Substitutions in a nanobody against Required for excision 1-B domain-containing protein

The target is Required for excision 1-B domain-containing protein, with this sequence: MTGEAVRELLQRLRALQSERVETYRLFEEGHRAYLSSAPRYDFPRYRQLVHEVTVAFSGISREVLDIAGRLRDELGRPDLAQHLARLQEREQEKLQLTAQLQLARQQAQEQPEVDTHQQEVQELKHK

The starting binder is a nanobody: DVQLQASGGGSVQAGGSLRLSCVASQNIYSFDEIGWYRQVPGSQRERVALILETIILYAGSVEGRFTISRDNAKNSIYLQMNNLKPEDSAVYYCRAIDKNDYWGQGTQVTVSS

Co-folded model of the target and the binder:
Amino acid sequence: MTGEAVRELLQRLRALQSERVETYRLFEEGHRAYLSSAPRYDFPRYRQLVHEVTVAFSGISREVLDIAGRLRDELGRPDLAQHLARLQEREQEKLQLTAQLQLARQQAQEQPEVDTHQQEVQELKHK
Amino acid sequence: DVQLQASGGGSVQAGGSLRLSCVASQNIYSFDEIGWYRQVPGSQRERVALILETIILYAGSVEGRFTISRDNAKNSIYLQMNNLKPEDSAVYYCRAIDKNDYWGQGTQVTVSS
């Protein structure tokens, strides 16, 4: 029973992480389309994309935190719950850096003669 | 209907600091975009610093020097501007967007060499 319950929760976690990967793919696709609309960049459409991505990640995070709570409180696995908490911190950082990189890439495209924009893109890629 | 009141502009020497404030007439916590734009005469308004949900975006020209923040209890957003340069001189407007697009009246920032 306990082993089956943990396995079931970890299967759900894997499904949630797959949803996160797909959401990043859609975010990148939408941003690529946004960049291709130069020079009349449709920022309202980008804002909507960010909103949809943020809503999806909030839903996923809520479920991951619920799984962590159940691992800790019901199944005696505070070690796994702590690991999930660290995962959530890293995912929030990744989302912020992804959005920053997307904006830096637009600036580099708009002002290709300004070398600092390209330097910023390279710096954000190494994070 | 949301009204935005911007303040905190002024004149400062290059390298100086200013803090802009924008007070909304109602809660703007769940708005799609909250942020600051600026305009130099003869140009279009440009994005300076935005909060999109939980994500904060800065124009590259101000990143590392400007910090946007908000206080949801006071219905306010702020822009801390450090290491100001003459090219930062502009009228700064706060903006809030839900299904409607709201702008503040602007506050002038002038940075002298």
């Amino acid at each position: 029973m306990t082993g089956e319950a943990v396995r079931e929760l970890l299967q759900r976690l894997r499904a949630l992480q797959s949803e996160r990967v797909e959401t990043y793919r859609l975010f990148e696709e939408g941003h690529r389309a946004y960049l291709s609309s130069a020079p009349r960049y449709d920022f309202p459409r980008y804002r909507q994309l960010v909103h949809e991505v943020t809503v999806a990640f909030s839903g996923i995070s809520r479920e991951v935190l619920d799984i962590a709570g159940r691992l800790r409180d019901e199944l005696g696995r505070p070690d796994l719950a702590q690991h999930l908490a660290r995962l959530q911190e890293r995912e929030q950082e990744k989302l912020q850096l992804t959005a920053q990189l997307q904006l830096a890439r637009q600036q580099a495209q708009e002002q290709p003669e300004v070398d600092t924009h390209q330097q910023e893109v390279q710096e954000l890629k190494h994070k | 209907d949301v009204q935005l009141q911007a303040s905190g502009g002024g004149s400062v020497q290059a390298g100086g600091s200013l803090r802009l404030s924008c007070v909304a007439s109602q809660n703007i916590y769940s708005f799609d975009e909250i942020g600051w734009y600026r305009q130099v005469p003869g140009s279009q308004r440009e994005r300076v610093a935005l909060i999109l949900e939980t994500i904060i975006l800065y124009a590259g020209s101000v990143e590392g020097r400007f910090t946007i923040s908000r206080d949801n209890a006071k219905n306010s957003i702020y822009l801390q501007m450090n290491n100001l340069k003459p090219e930062d001189s502009a009228v700064y407007y706060c903006r809030a967007i839900d299904k409607n697009d709201y702008w503040g009246q602007g506050t002038q920032v002038t940075v002298s060499s």

Every structure and binding effect here is predicted by computation, not measured. Both chains are numbered sequentially, without antibody numbering.

The nanobody lies against target helices, mainly through CDR2. Its Leu50 and framework Arg47 rest on target Phe43, its Leu52 on Arg47 and Val50, and its Ile55 and Leu57 along Leu95, Ala99 and Leu103. Binder Glu53 hydrogen-bonds to target His51, while Glu33 in CDR1 forms a salt bridge with target Arg47. Each trial makes substitutions in the parent, the best binder so far.

Trial 1. Problem: True or false: leucine 50 to serine changes predicted binding very little. Solution: False; predicted binding deteriorates. Leu50 covers target Phe43, and the variant has no reliable pose. Small, polar serine probably leaves that ring poorly covered.

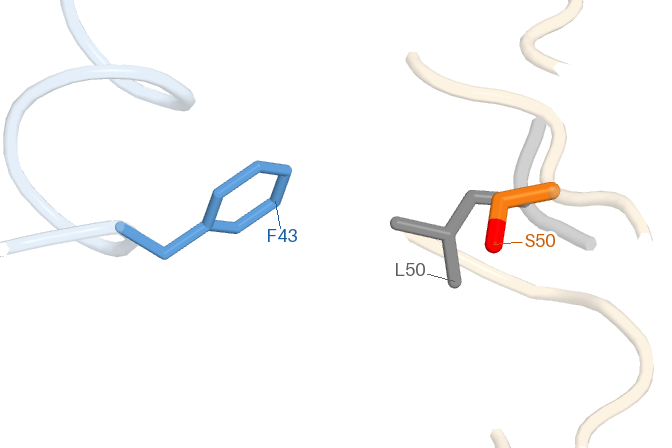
Leucine 50 to serine beside target Phe43, with the old side chain gray, the new one orange and target residues blue. Dashes in these pictures mark polar contacts in a single prediction; the description keeps to bonds found in a majority of the models.

Trial 2. Problem: Rate leucine 52 to lysine, isoleucine 56 to proline and isoleucine 97 to phenylalanine: helps, hurts, or neutral? Solution: Hurts predicted binding badly, leaving placement uncertain. Lysine brings positive charge toward target Arg47, and proline could disrupt the backbone hydrogen bond to target Gln96. Neither cause is isolated.

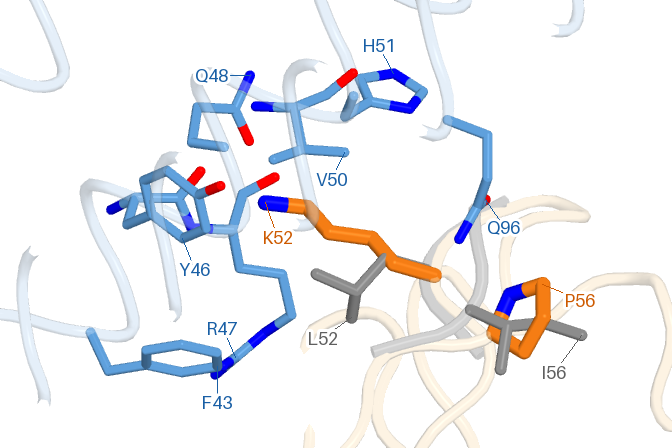
Leucine 52 to lysine and isoleucine 56 to proline, overlaid on the parent's pose near target Arg47, Val50 and Gln96.

Trial 3. Problem: Quick sanity check on leucine 50 to methionine: gain, loss, or wash? Solution: A predicted loss, without a dependable pose. Methionine is also hydrophobic, so target Phe43 seems to favor leucine's branched shape as well as its greasiness.

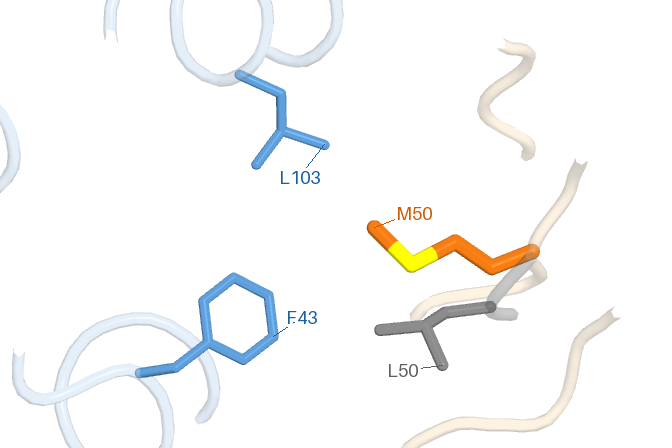
Leucine 50 to methionine, with target Phe43 and Leu103.

Trial 4. Problem: True or false: leucine 52 to valine changes predicted binding very little. Solution: False; predicted binding deteriorates sharply, and no clear pose emerges. Valine may be too short to reach target Arg47 and Val50 as leucine does.

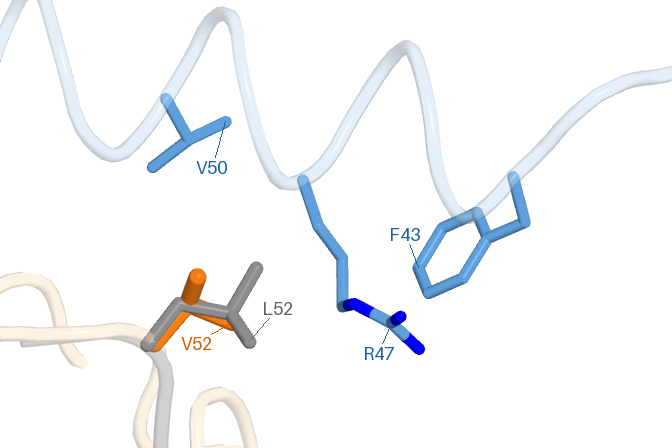
Leucine 52 to valine, with target Phe43, Arg47 and Val50.

Trial 5. Problem: Rate aspartate 32 to glutamate, glutamate 33 to tyrosine and leucine 50 to alanine: helps, hurts, or neutral? Solution: Hurts greatly in the prediction, with no settled pose. Tyrosine cannot keep the salt bridge to target Arg47, and alanine offers target Phe43 little surface. Either could contribute.

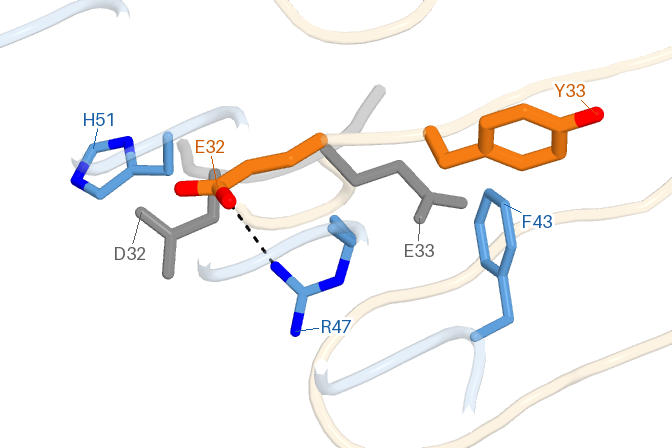
Glutamate 33 to tyrosine and aspartate 32 to glutamate, with target Phe43, Arg47 and His51.

Trial 6. Problem: Quick check on glutamate 33 to aspartate: gain, loss, or wash? Solution: A large predicted loss, and the binder cannot be placed reliably. The charge is unchanged, suggesting that the salt bridge and packing with target Arg47 need glutamate's extra length.

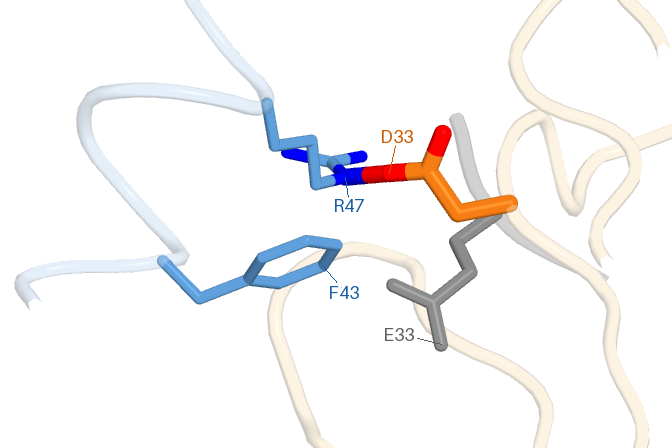
Glutamate 33 to aspartate, with target Phe43 and Arg47.

Trial 7. Problem: True or false: isoleucine 55 to asparagine, alanine 59 to tyrosine and isoleucine 97 to aspartate change predicted binding very little. Solution: False; predicted binding falls steeply, and the pose is unresolved. Ala59 and Ile97 only graze the target, so putting polar asparagine against target Leu95 and Ala99 is a plausible, unproven cause.

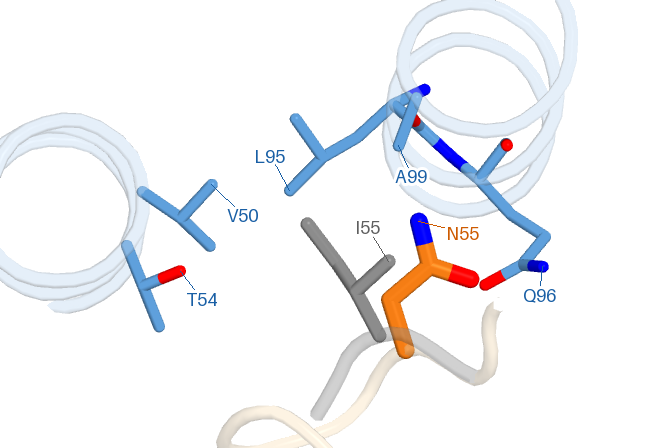
Isoleucine 55 to asparagine, overlaid on the parent's pose near target Leu95 and Ala99.

Trial 8. Problem: Rate glutamate 53 to tyrosine, isoleucine 55 to glutamate and isoleucine 56 to leucine: helps, hurts, or neutral? Solution: Hurts predicted binding severely, with no trustworthy pose. The variant replaces the acid bonded to target His51 and brings charge to nonpolar target Leu95 and Ala99; the blame cannot be divided.

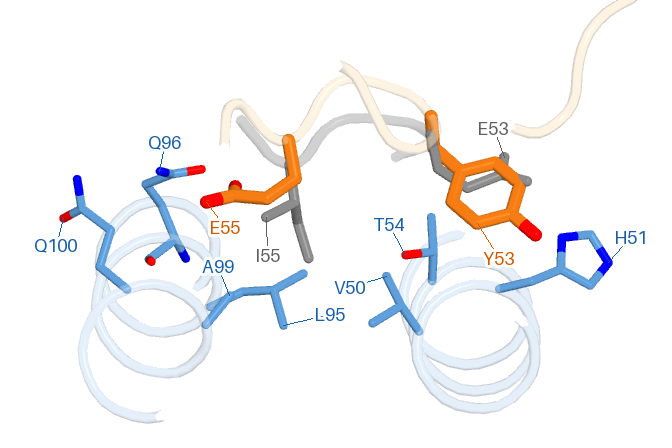
Glutamate 53 to tyrosine and isoleucine 55 to glutamate, overlaid on the parent's pose near target His51, Thr54 and Leu95.

Trial 9. Problem: Sanity check on threonine 54 to serine, leucine 57 to phenylalanine and tyrosine 58 to lysine: gain, loss, or wash? Solution: A predicted loss, with uncertain placement. Of these residues, only Leu57 is well packed in the parent. A rigid ring might fit poorly against target Ala99 and Leu103, though it is not tested alone.

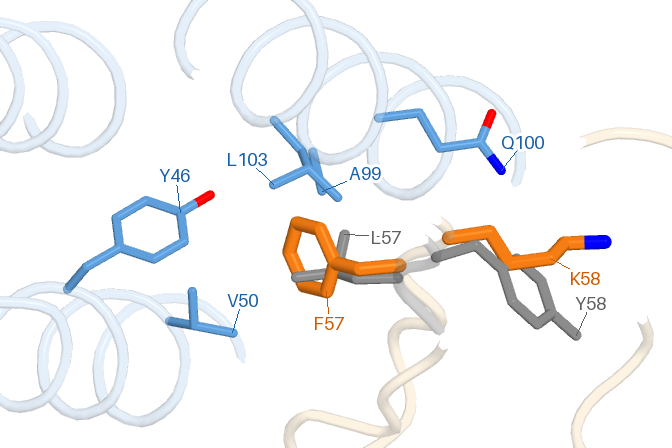
Leucine 57 to phenylalanine and tyrosine 58 to lysine, with target Ala99, Gln100 and Leu103.

Trial 10. Problem: True or false: leucine 57 to methionine changes predicted binding very little. Solution: False; predicted binding deteriorates. Methionine still touches target Ala99 and Leu103, so the contacts do not explain the decline.

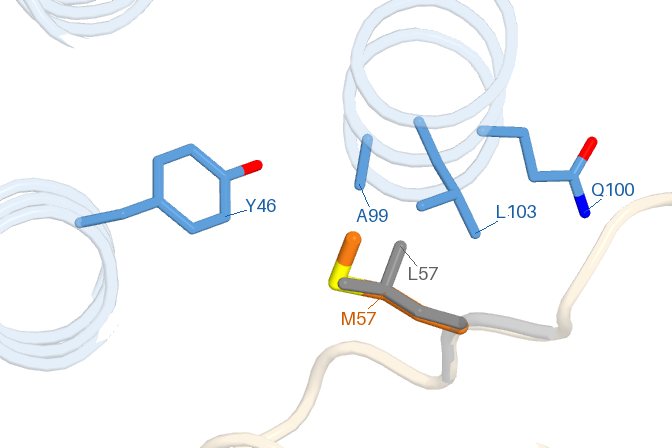
Leucine 57 to methionine, with target Ala99, Gln100 and Leu103.

Trial 11. Problem: Rate glutamate 53 to aspartate: helps, hurts, or neutral? Solution: Helps predicted binding, and this becomes the parent. Aspartate keeps the hydrogen bond to target His51 and the packing on His51 and Thr54. Binder Thr54 now meets target Thr54, while binder Ile55 trades target Ala99 for Val50. The shorter acid may let CDR2 settle closer to this helix.

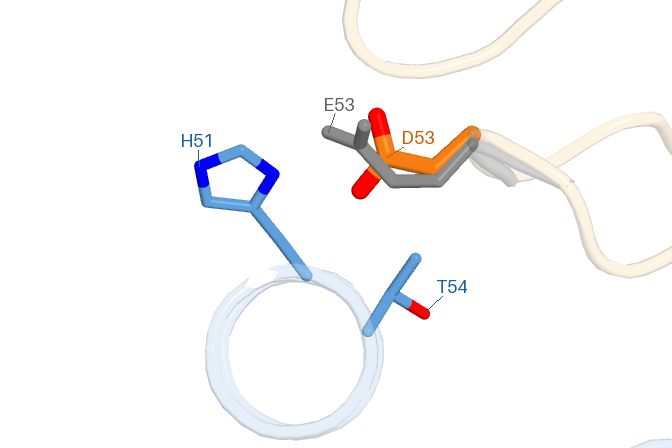
Glutamate 53 to aspartate, with target His51 and Thr54.

Trial 12. Problem: Quick check on leucine 57 to valine: gain, loss, or wash? Solution: A predicted loss. Valine keeps target Ala99 and adds Leu103, binder Ile55 regains Ala99, and binder Glu63 no longer sits near like-charged target Glu120. These apparently favorable changes leave the result unexplained.

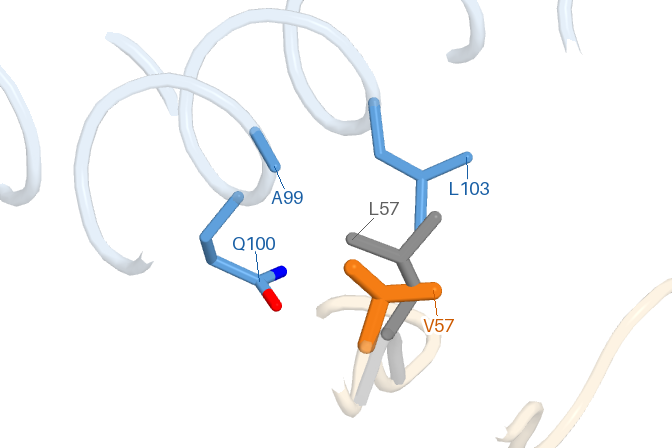
Leucine 57 to valine, with target Ala99, Gln100 and Leu103.

Trial 13. Problem: True or false: leucine 50 to tryptophan, aspartate 53 to threonine and threonine 54 to tyrosine change predicted binding very little. Solution: False; predicted binding deteriorates. Tryptophan contacts target Leu103 instead of Phe43, threonine loses the bond to target His51, and binder Arg47 approaches like-charged target Arg47. Together these seem to outweigh new packing, including tyrosine's on target Leu95.

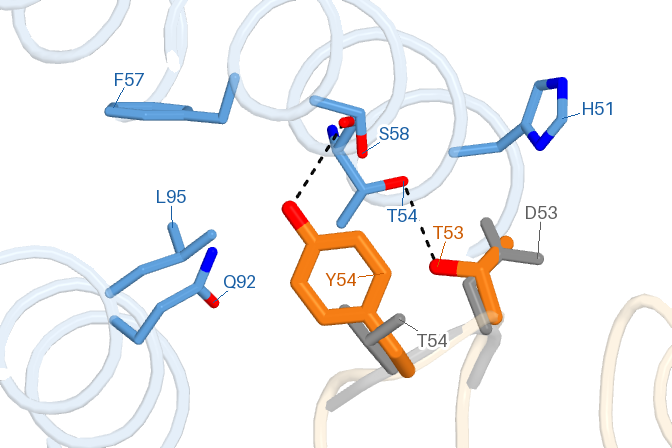
Threonine 54 to tyrosine and aspartate 53 to threonine, with target His51, Thr54 and Leu95.

Trial 14. Problem: Rate isoleucine 56 to phenylalanine, tyrosine 58 to valine and isoleucine 97 to valine: helps, hurts, or neutral? Solution: Helps in the prediction, and all three carry forward. Positions 56 and 58 keep their backbone hydrogen bonds to target Gln96 and Gln100, which need no particular side chain. Val97 in CDR3 now rests against target Arg47, and binder Glu63 against target Glu120. No substitution earns separate credit.

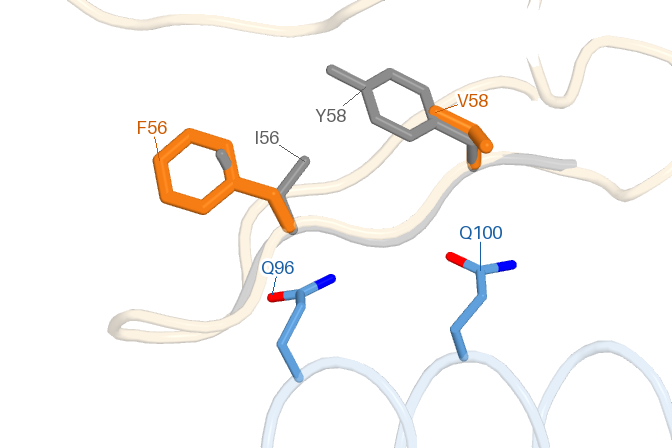
Tyrosine 58 to valine and isoleucine 56 to phenylalanine, with target Gln96 and Gln100.

Trial 15. Problem: Sanity check on glutamate 33 to arginine, valine 58 to threonine and valine 97 to isoleucine: gain, loss, or wash? Solution: A large predicted loss, with no convincing pose. Reversing the charge facing target Arg47 would turn attraction into repulsion, a likely but unisolated cause.

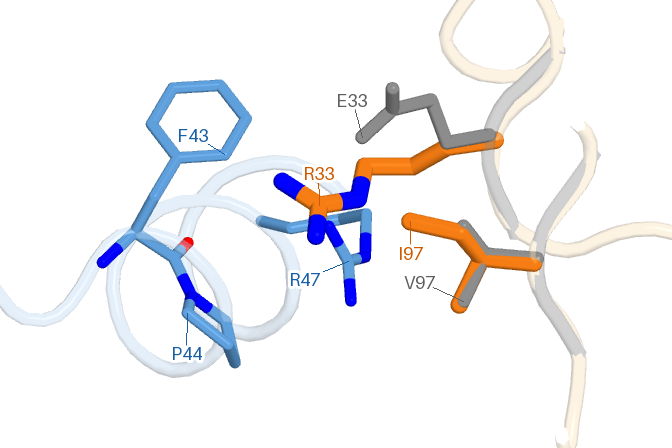
Glutamate 33 to arginine and valine 97 to isoleucine, overlaid on the parent's pose near target Phe43 and Arg47.

Trial 16. Problem: True or false: leucine 52 to isoleucine changes predicted binding very little. Solution: False; predicted binding improves, giving a new parent. The partners remain target Arg47 and Val50, so the contacts offer no explanation. Isoleucine may fit more snugly while keeping the bulk that valine lacks.

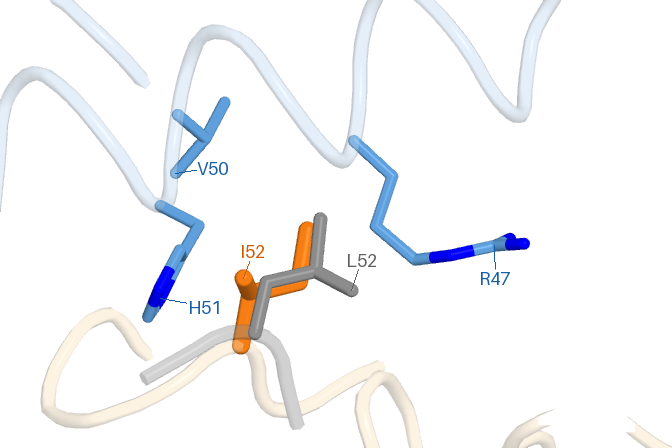
Leucine 52 to isoleucine, with target Arg47, Val50 and His51.

Trial 17. Problem: Rate aspartate 32 to glutamine, isoleucine 55 to leucine and lysine 99 to aspartate: helps, hurts, or neutral? Solution: Helps predicted binding, and all three are kept. Leu55 retains target Leu95 and exchanges Val50 for Thr54 and Gln96. Binder Asp53 gains a hydrogen bond to target Thr54, and framework Ser61 bonds to target Gln107. Position 32 still only brushes target Arg47, and position 99 makes no lasting contact. Repacking around Leu55 may matter most, but it is not isolated.

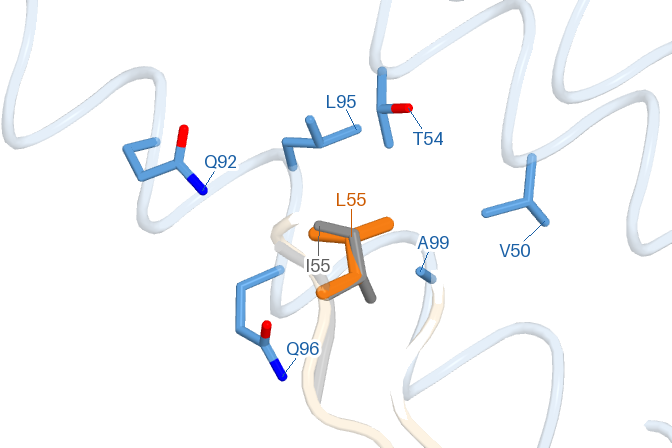
Isoleucine 55 to leucine, with target Val50, Thr54, Leu95 and Gln96.

Trial 18. Problem: Quick check on glutamine 32 to tryptophan, aspartate 53 to glycine and leucine 57 to asparagine: gain, loss, or wash? Solution: A large predicted loss, leaving the pose in doubt. Glycine has no side chain to bond with target His51 and Thr54, and asparagine replaces nonpolar packing on target Ala99 and Gln100. Both may contribute.

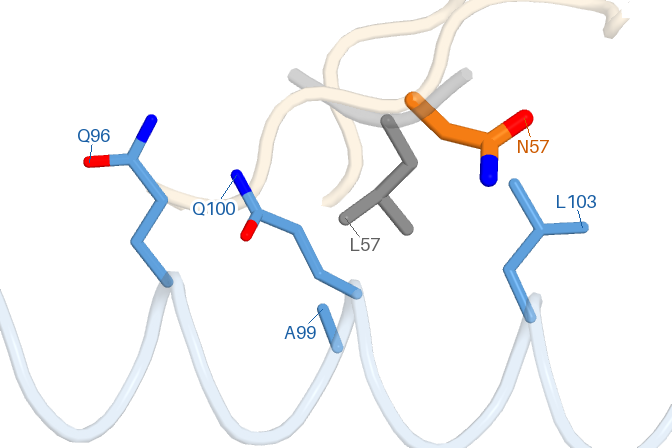
Leucine 57 to asparagine, with target Ala99, Gln100 and Leu103.

The best design comes from trial 17, with a confidently modelled interface and far better predicted binding than the start: DVQLQASGGGSVQAGGSLRLSCVASQNIYSFQEIGWYRQVPGSQRERVALIIDTLFLVAGSVEGRFTISRDNAKNSIYLQMNNLKPEDSAVYYCRAVDDNDYWGQGTQVTVSS

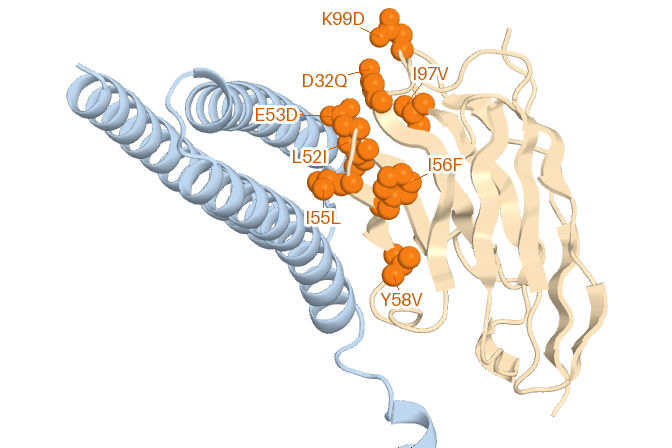
The final complex, with the target pale blue, the binder pale orange and side chains that differ from the start as orange spheres.

For this target, the predictions favor branched hydrophobic side chains along CDR2: Leu50 on target Phe43, Ile52 on Arg47 and Val50, Leu55 on Thr54, Leu95 and Gln96, and Leu57 on Ala99 and Gln100. They favor acids of specific length, with the longer Glu33 facing target Arg47 and the shorter Asp53 facing target His51 and Thr54. Backbone hydrogen bonds from binder positions 56, 58, 60 and 61 to target Gln96, Gln100 and Gln107, and Val97 against target Arg47, round out the interface.

The predictions disfavor shortening binder residues 33 or 52 and replacing the leucines at 50 or 57, even with methionine. On the weaker evidence of combined substitutions, they also disfavor added positive charge near target Arg47, polar residues at 55, proline at 56 and removing the acid at 53.